Interface mutations in a nanobody against a bacterial hydroxylase-like N-terminal domain

A tryptophan on a helix is the most distinctive residue of the site studied here. Leucine, proline and valine side chains lie around it, and serine, threonine and lysine residues interrupt this greasy surface with polar groups. A phenylalanine in a loop and a histidine beside a glycine extend the site further. The target is the gamma-butyrobetaine hydroxylase-like N-terminal domain-containing protein from Bacteria, and the binder is a nanobody of 118 residues. All effects on binding described below, like the structures themselves, come from a structure prediction model and not from laboratory measurement. Numbering runs sequentially along each chain and does not follow an antibody scheme.

The target sequence is: MTENNFALFPNSLKKQGDDSLFIDWNDGHQGILGWKHLRGNCPCATCRDERDKPANPFHILKPSELVQPAPTSLVPVGHYAYRIVWNDGHDSGIYTLESLRALCQCQECIAKKTTT

The starting nanobody sequence is: QVKLEESGGGLVQAGGSLRLSCAASGRTFDINRDGWFRQTPGKERELVAAINLPGGPTHYADSVKGRFTISRDNAKSTVYLQMNSLKPEDTAVYYCAAYIVLENRDYWGPGTQVTVSS

Here is the predicted structure of the unmutated complex.
């Protein structure tokens, strides 16, 4: 990734309720990310491959797919990312700070998606 | 479920140096921020230094800037405070703290005494 004049960095993180991660970014943006949204956008190769497959209308949900995603661990990785360990046992996703910023679901970010 | 234990405190002459260590055990993978605080009798506990993870920025109280350095060995889950050019005013009980995002909670060590003599 090309580095800009400001290295993007969270000033703070906190759990927001049971379903979201709040991030106060160093550029002043206050982000919120749902755990379900983060799990669905896991960047690991397996999850990317699954998202690229054609939809299967006959898919039978596995027991693990019926459980609401929740993190069990949020592990800092190097200087640039977090690894999230999920309650379904999945732990192979490394979320860069830039990808977390891109996945933001705050009201401002949602409005941008819906007002074009 | 993180346990913190400080070490490295003691008596040192003014102008000397000490290195404090804070070893974390338990669910140490989840530590998001570490800090050192100090307290003298009759005063509120004050922040001395903090380091954010991953590999994040450091922050120092003005009274220690240029003299103290916080660092972290991630493999050992251990945080250090290198204290140089110590002054009698640095005499205090030093506490380490760790913040865990998913618990929304700080954990504290029991503290270690640092005494700087004239």

In the starting model, the tryptophan is the target's W35, and L102 in CDR3 of the binder packs against it and against the neighbouring stretch from P71 to L74. V101 sits beside L102 on the target's L13, K14 and L74. CDR1 lies along the strand containing S73 and V75, while CDR2 covers F9, P76 and the loop at G78 and H79. Each round below mutates the best sequence found up to that point, called the parent sequence.

The first round makes the mutation P to L at position 57, in CDR2. It renders the binder neither more nor less potent at binding the target, according to the prediction. P57 packs on the target's F9, and L57 does the same. One apolar side chain replaces another against an aromatic ring, which probably explains why so little changes. G55 also gains a backbone-to-backbone hydrogen bond with the target's H79, without visible benefit. The parent sequence keeps P57.

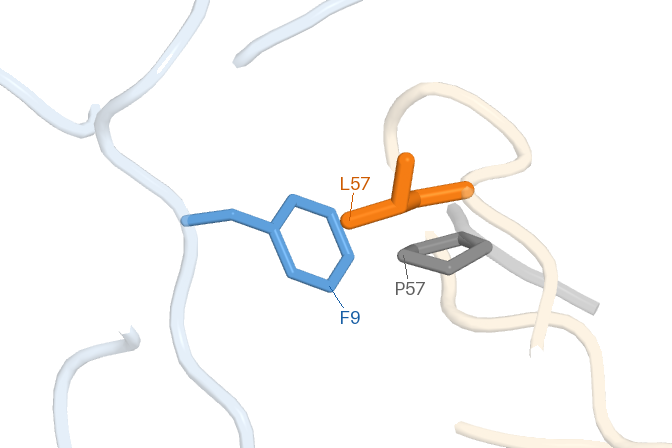
Close-up of P to L at position 57, with the old side chain in gray, the new one in orange and the target's F9 in blue. The close-ups each come from a single predicted structure, whose polar contacts are dashed; the text counts only contacts that most of the models share.

The next round turns to the neighbouring loop position with L to F at position 53. Bearing this substitution, the binder is predicted to bind the target with unchanged strength. L53 packs on the target's P76, and its backbone hydrogen-bonds to Y82; F53 keeps both contacts. Nearby, P54 gains packing on the target's L97 while N52 loses its packing on F9. The aromatic ring seems to be tolerated here as a substitute for leucine, but the parent sequence stays as it is.

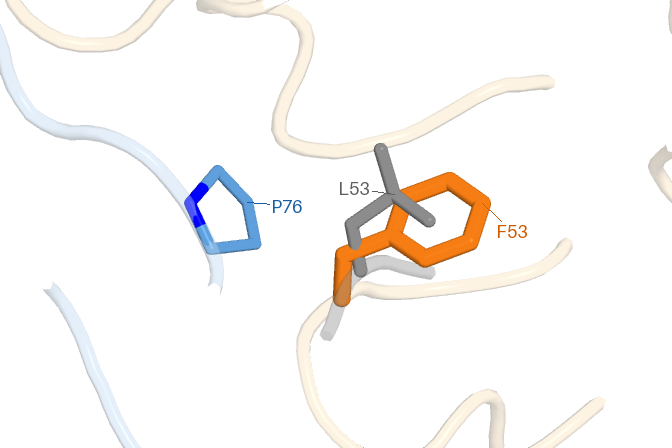
Close-up of L to F at position 53, with the target's P76.

Two mutations come together in the following round: D to L at position 30 in CDR1 and G to D at position 55 in CDR2. The double variant's predicted binding to the target underperforms the parent sequence. D30 uses its side chain to hydrogen-bond with the target's S73 and with the backbone of L74, and G55 forms backbone hydrogen bonds to G78 and H79. The model gives no reliable placement for the variant, so its new contacts cannot be read. Leucine cannot replace the polar bonds of D30, which may contribute to the loss, but the two mutations are not separated. Neither is kept.

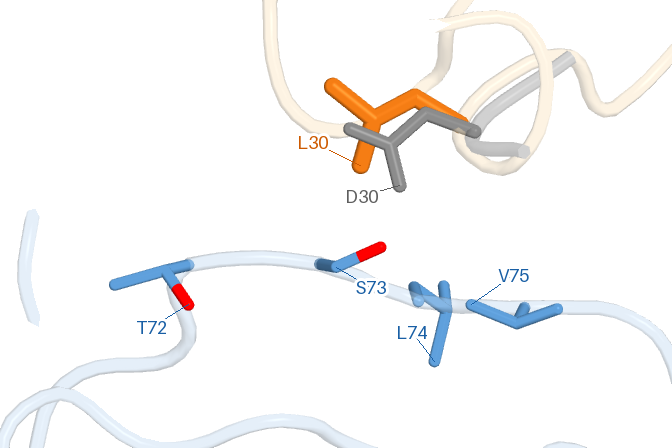
Close-up of D to L at position 30, the variant laid onto the earlier design's pose, with the target's T72, S73, L74 and V75.

Another pair follows in CDR2, N to I at position 52 and P to R at position 57. Together they render the binder far more potent at binding the target, as predicted. N52 and P57 both pack on the target's F9 beforehand. Afterwards I52 only grazes P10 and N11, whereas R57 still packs on F9. In CDR3, the side chain of N104 gains a hydrogen bond to the backbone of the target's K15. Arginine's long side chain may suit the aromatic F9, but P57 and L57 also reach that residue, so the contacts do not fully account for so large a gain. Both mutations enter the parent sequence, and credit cannot be divided between them.

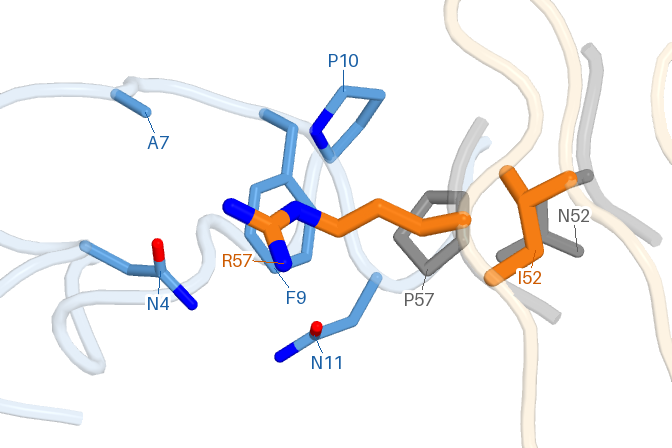
Close-up of N to I at position 52 and P to R at position 57, with the target's N4, A7, F9, P10 and N11.

The round after this combines G to K at position 55 with L to F at position 102. Bearing both substitutions, the binder is predicted to bind the target much less strongly. G55 holds a backbone-to-backbone hydrogen bond with the target's H79, and L102 packs on W35, P71, T72, S73 and L74. No trustworthy pose emerges for the variant. Both new side chains are larger than those they replace, so crowding is a possible cause, though the pair cannot show which position matters more. The parent sequence retains G55 and L102.

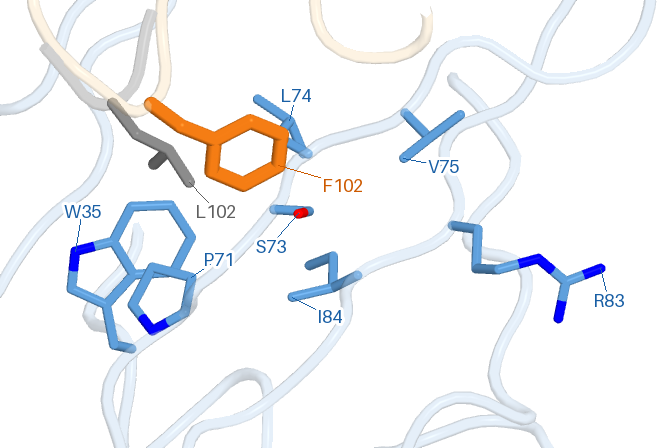
Close-up of L to F at position 102, the variant laid onto the earlier design's pose, with the target's W35, P71, S73, L74, V75, R83 and I84.

Next come F to G at position 29 in CDR1 and G to T at position 55 in CDR2. The double variant's predicted binding falls far short of the parent sequence. F29 packs on the target's V75, and G55 keeps its backbone bond with H79. The model does not settle on a dependable arrangement for the pair. Glycine has no side chain with which to replace the apolar contact of F29, which may be part of the problem, but the threonine at position 55 could contribute equally. Both mutations are dropped.

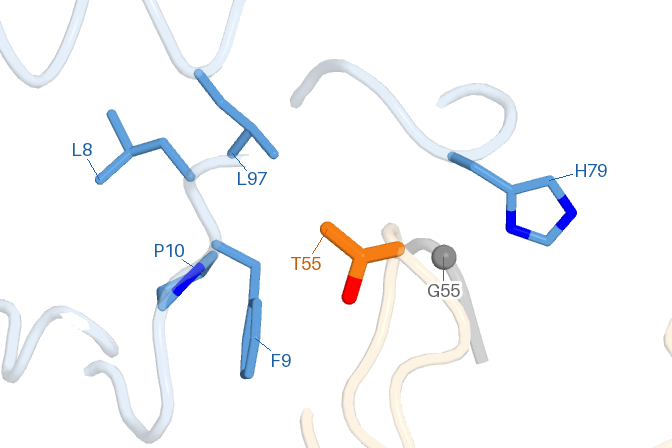
Close-up of G to T at position 55, with the target's L8, F9, P10, H79 and L97.

Position 29 is then mutated alone, F to T. This renders the binder less potent at binding the target in the prediction. F29 packs on the target's V75, whereas T29 makes only slight contact with L74, V75 and P76. Threonine is smaller and more polar than phenylalanine, so a weaker apolar contact is a reasonable inference. The parent sequence keeps F29.

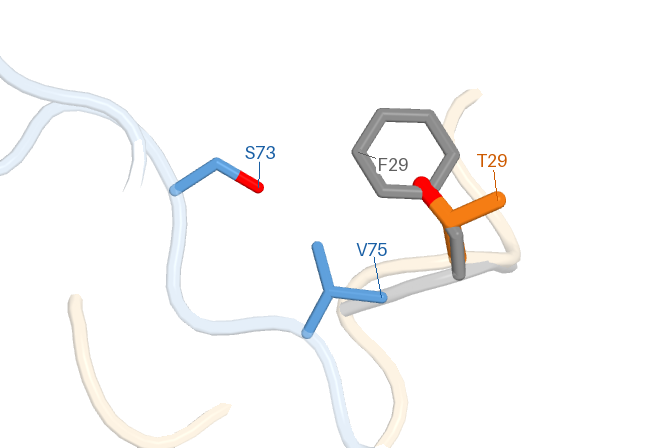
Close-up of F to T at position 29, with the target's S73 and V75.

The following round also concerns CDR1, with N to I at position 32. Bearing this substitution, the binder is predicted to bind the target more strongly. N32 has only light contact with the target's L74, P76 and Y82, while I32 packs on L13 and P76. R27 and D30 both lose hydrogen bonds to S73, and P54 exchanges its packing on P76 for packing on A81. An apolar side chain probably suits the leucine and proline here better than a polar one, and that benefit appears to outweigh the lost bonds. I32 joins the parent sequence.

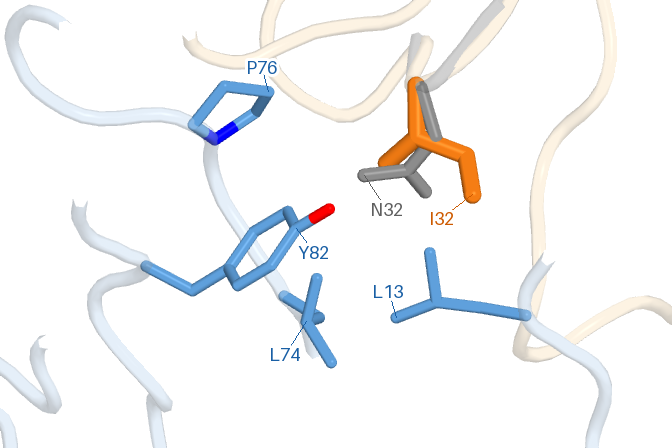
Close-up of N to I at position 32, with the target's L13, L74, P76 and Y82.

In CDR3, the next mutation is Y to T at position 99. The variant's predicted binding to the target underperforms the parent sequence by a wide margin. The side chain of Y99 hydrogen-bonds to the backbone of the target's L13, and T99 makes no lasting contact with the target. Threonine also has a hydroxyl group, but it is much shorter than tyrosine and probably cannot reach the same partner. Y99 is retained.

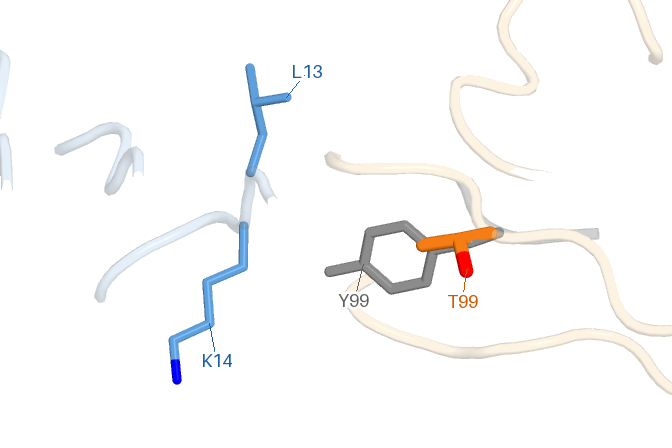
Close-up of Y to T at position 99, with the target's L13 and K14.

Two apolar replacements are paired in the next round, P to L at position 54 and V to F at position 101. They render the binder far less potent at binding the target, by prediction. P54 packs on the target's H79, Y80, A81 and Y82, and V101 packs on L13 and K14. The variant's pose is too uncertain for its contacts to be described. All four side chains are apolar, so a loss of greasy character does not explain the result; a poor fit of shape is more likely, at one position or both. The parent sequence is unchanged.

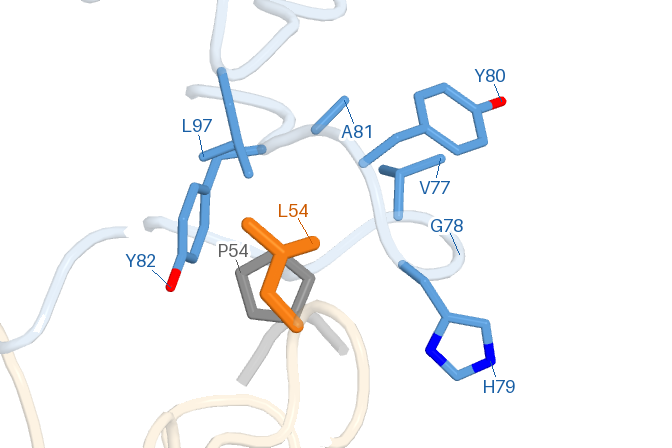
Close-up of P to L at position 54, with the target's V77, G78, H79, Y80, A81, Y82 and L97.

L to V at position 53 and N to Y at position 104 are tested together next. Bearing both substitutions, the binder is predicted to bind the target far less strongly. L53 packs on the target's P76 and bonds to Y82 through its backbone, while the side chain of N104 packs on K15 and hydrogen-bonds to its backbone. The model offers no clear view of the new contacts. Valine is smaller than leucine and tyrosine is bulkier than asparagine, so either change may disturb the fit. Neither is carried forward.

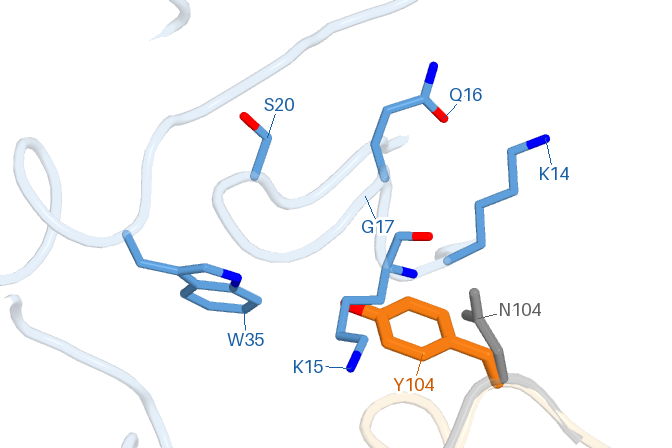
Close-up of N to Y at position 104, the variant laid onto the earlier design's pose, with the target's K14, K15, Q16, G17, S20 and W35.

The next round returns to the residue on the tryptophan, with L to V at position 102. The variant's predicted binding to the target parallels that of the parent sequence. L102 packs on the target's W35, P71, T72, S73 and L74, and its backbone bonds to K15; V102 packs only on P71, T72 and S73. Around it, D30 gains a hydrogen bond to S73 and packing on V75, but the backbone bond of G55 to H79 disappears. Y99 also exchanges its bond to L13 for packing on K14. Valine's smaller size fits the reduced contact, and the gains at D30 may offset some of the losses. L102 stays in the parent sequence.

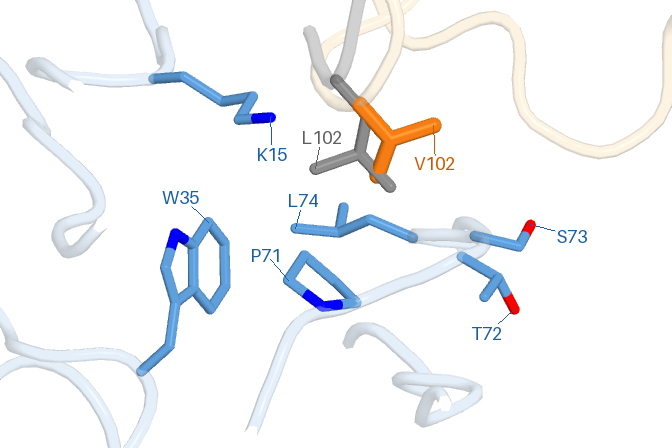
Close-up of L to V at position 102, with the target's K15, W35, P71, T72, S73 and L74.

CDR2 then receives P to L at position 54 together with R to L at position 57. The pair renders the binder far less potent at binding the target in the model. P54 packs on the target's H79, Y80, A81 and Y82, and R57 packs on F9. No firm pose is available for the variant. Leucine lacks both the rigid ring of proline and the charge of arginine, and either loss could matter. Leucine at position 57 is neutral when it replaces proline in the starting sequence, but that does not settle its effect here. The parent sequence keeps P54 and R57.

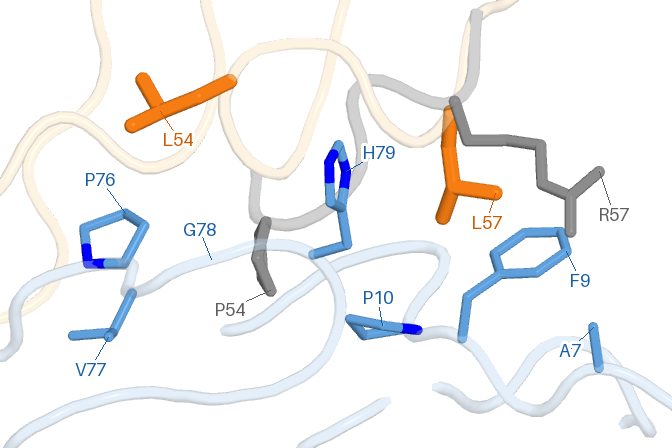
Close-up of P to L at position 54 and R to L at position 57, the variant laid onto the earlier design's pose, with the target's A7, F9, P10, P76, V77, G78 and H79.

N to S at position 104 is tested alone in the following round. Bearing this substitution, the binder is predicted to bind the target with unchanged strength. N104 packs on the target's K15 and hydrogen-bonds to its backbone, but the shorter S104 scarcely reaches that residue. The contact therefore seems to add little to the predicted binding. N104 remains in the parent sequence.

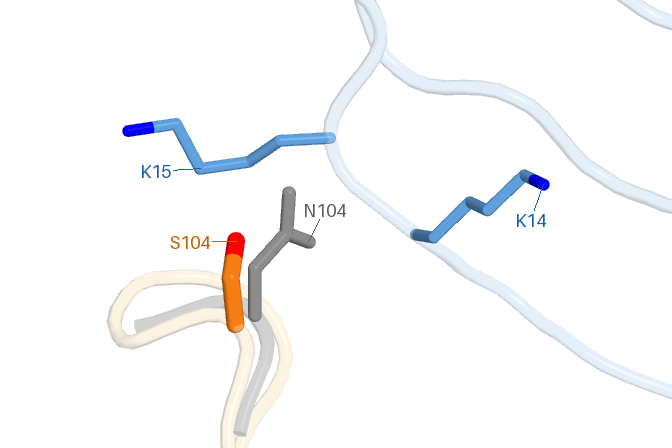
Close-up of N to S at position 104, with the target's K14 and K15.

The next pair is G to Y at position 55 and Y to F at position 99. The double variant's predicted binding is far below that of the parent sequence. Y55 packs on the target's A7, F9 and Y80 and keeps the backbone bond to H79. F99, by contrast, lightly touches L13, where Y99 has a hydrogen bond to the backbone. Phenylalanine lacks tyrosine's hydroxyl group, so losing this bond may contribute, although the bulk added at position 55 cannot be excluded. Both mutations are rejected.

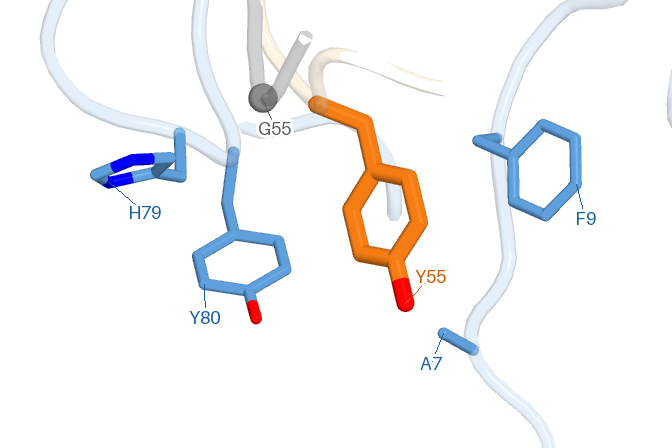
Close-up of G to Y at position 55, with the target's A7, F9, H79 and Y80.

I to V at position 31 and Y to R at position 99 follow as another pair. They render the binder far less potent at binding the target, according to the model. I31 has only marginal contact with the target's P76, while Y99 holds its bond to the backbone of L13. The variant's contacts cannot be assigned with confidence. Arginine brings a positive charge close to the target's K14, so repulsion is one possible reason, but the pair leaves the cause open. The parent sequence retains I31 and Y99.

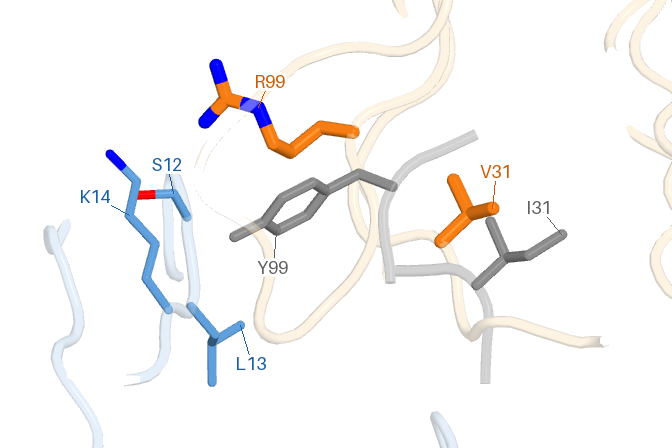
Close-up of Y to R at position 99 and I to V at position 31, with the target's S12, L13 and K14.

The following round combines F to T at position 29 with L to W at position 53. Bearing both substitutions, the binder is predicted to bind the target more strongly. T29 again makes only slight contact, here with the target's V75 and P76, where F29 packs on V75. W53 preserves the packing of L53 on P76 and its backbone bond to Y82, and D30 exchanges packing on S73 for a hydrogen bond to it. The large aromatic side chain of tryptophan may cover P76 more fully, but W53 is not tested without T29. Both mutations enter the parent sequence as a pair.

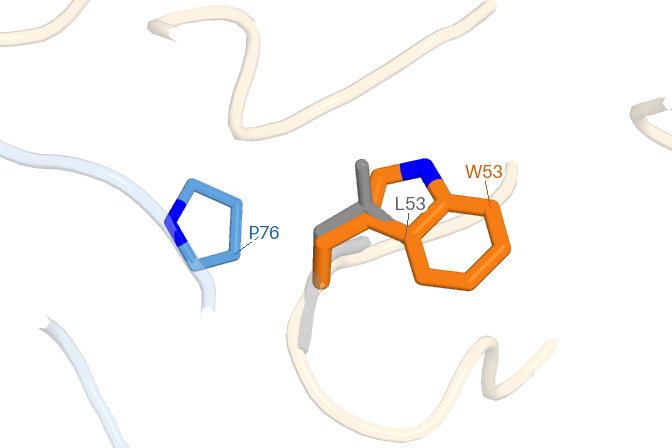
Close-up of L to W at position 53, with the target's P76.

G to F at position 55 is examined alone in the next round. The variant's predicted binding to the target underperforms the parent sequence. F55 packs on the target's A7, F9 and Y80 and keeps the backbone bond to H79, yet P54 loses its packing on L97. The additional aromatic contacts evidently do not compensate, perhaps because a bulky side chain disturbs the close fit of the loop. G55 is kept.

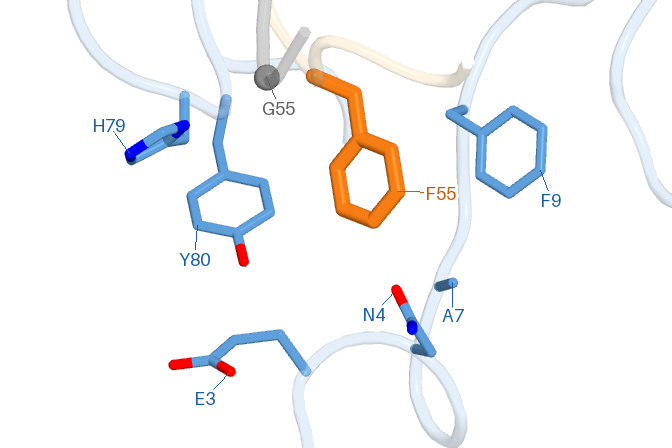
Close-up of G to F at position 55, with the target's E3, N4, A7, F9, H79 and Y80.

The neighbouring position is then mutated, P to N at position 54. This renders the binder far less potent at binding the target, again as a prediction. P54 packs on the target's H79, Y80, A81, Y82 and L97, but N54 has only faint contact with P76, G78 and H79. W53 also loses its backbone bond to Y82. D30 gains packing on S73 and I52 gains packing on F9, without rescuing the variant. Asparagine is polar and lacks proline's rigid ring, so it is probably a poor replacement on this largely apolar patch. P54 remains.

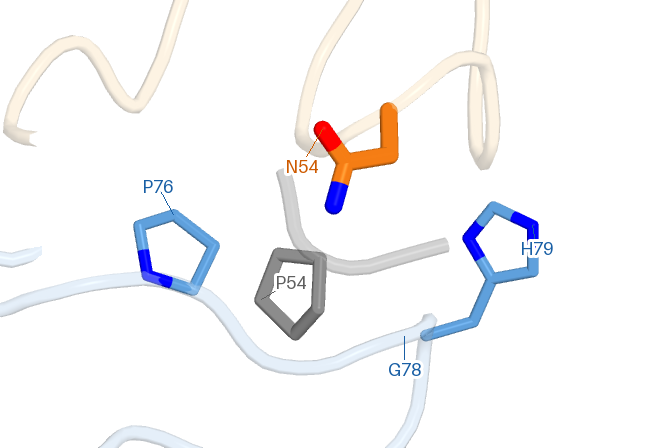
Close-up of P to N at position 54, the old binder laid onto the new pose, with the target's P76, G78 and H79.

With the rounds complete, the best sequence carries T29, I32, I52, W53 and R57, and it is predicted to bind far more strongly than the starting nanobody.

The sequence of this best design is: QVKLEESGGGLVQAGGSLRLSCAASGRTTDIIRDGWFRQTPGKERELVAAIIWPGGRTHYADSVKGRFTISRDNAKSTVYLQMNSLKPEDTAVYYCAAYIVLENRDYWGPGTQVTVSS

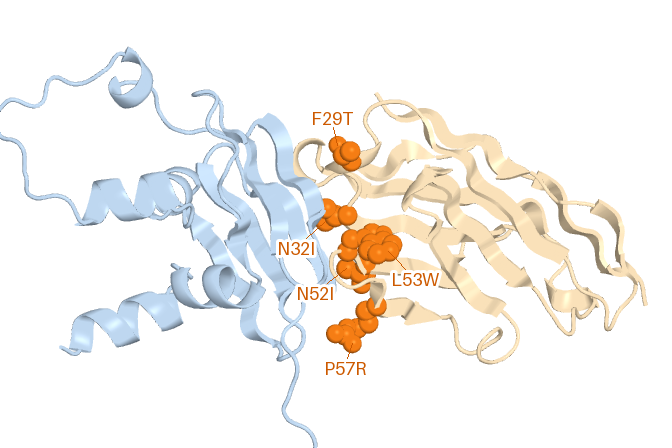
The whole final complex, with the target in pale blue, the binder in pale orange and the side chains that differ from the start shown as orange spheres.

Taken together, the predictions favor a binder that covers the target's apolar patches while keeping a few well-placed polar contacts. In CDR3, L102 lies over W35 and the strand beside it; valine is tolerated there, while phenylalanine appears only in a failed pair. Position 99 favors tyrosine, since threonine alone is far worse and phenylalanine and arginine fail in pairs. Its bond to L13 is a plausible reason but not a complete one, because the neutral valine variant at position 102 loses that bond too. N104 can become serine without predicted cost.

In CDR1, position 32 favors an apolar side chain such as isoleucine against L13 and P76. Threonine at position 29 is harmful alone in an earlier parent sequence but acceptable alongside W53, so its value depends on context. In CDR2, position 53 suits a large apolar or aromatic side chain over P76: phenylalanine is neutral, and tryptophan belongs to an improved pair. P54 is best left as proline, as asparagine is far worse alone and leucine fails in both pairs that contain it. G55 is best left as glycine beside H79, because phenylalanine weakens predicted binding alone and every other replacement appears in a losing pair. Arginine at position 57 is favored together with I52, though their separate contributions remain unknown. The main things to avoid are bulk at position 55, loss of the proline at position 54 and loss of the tyrosine at position 99.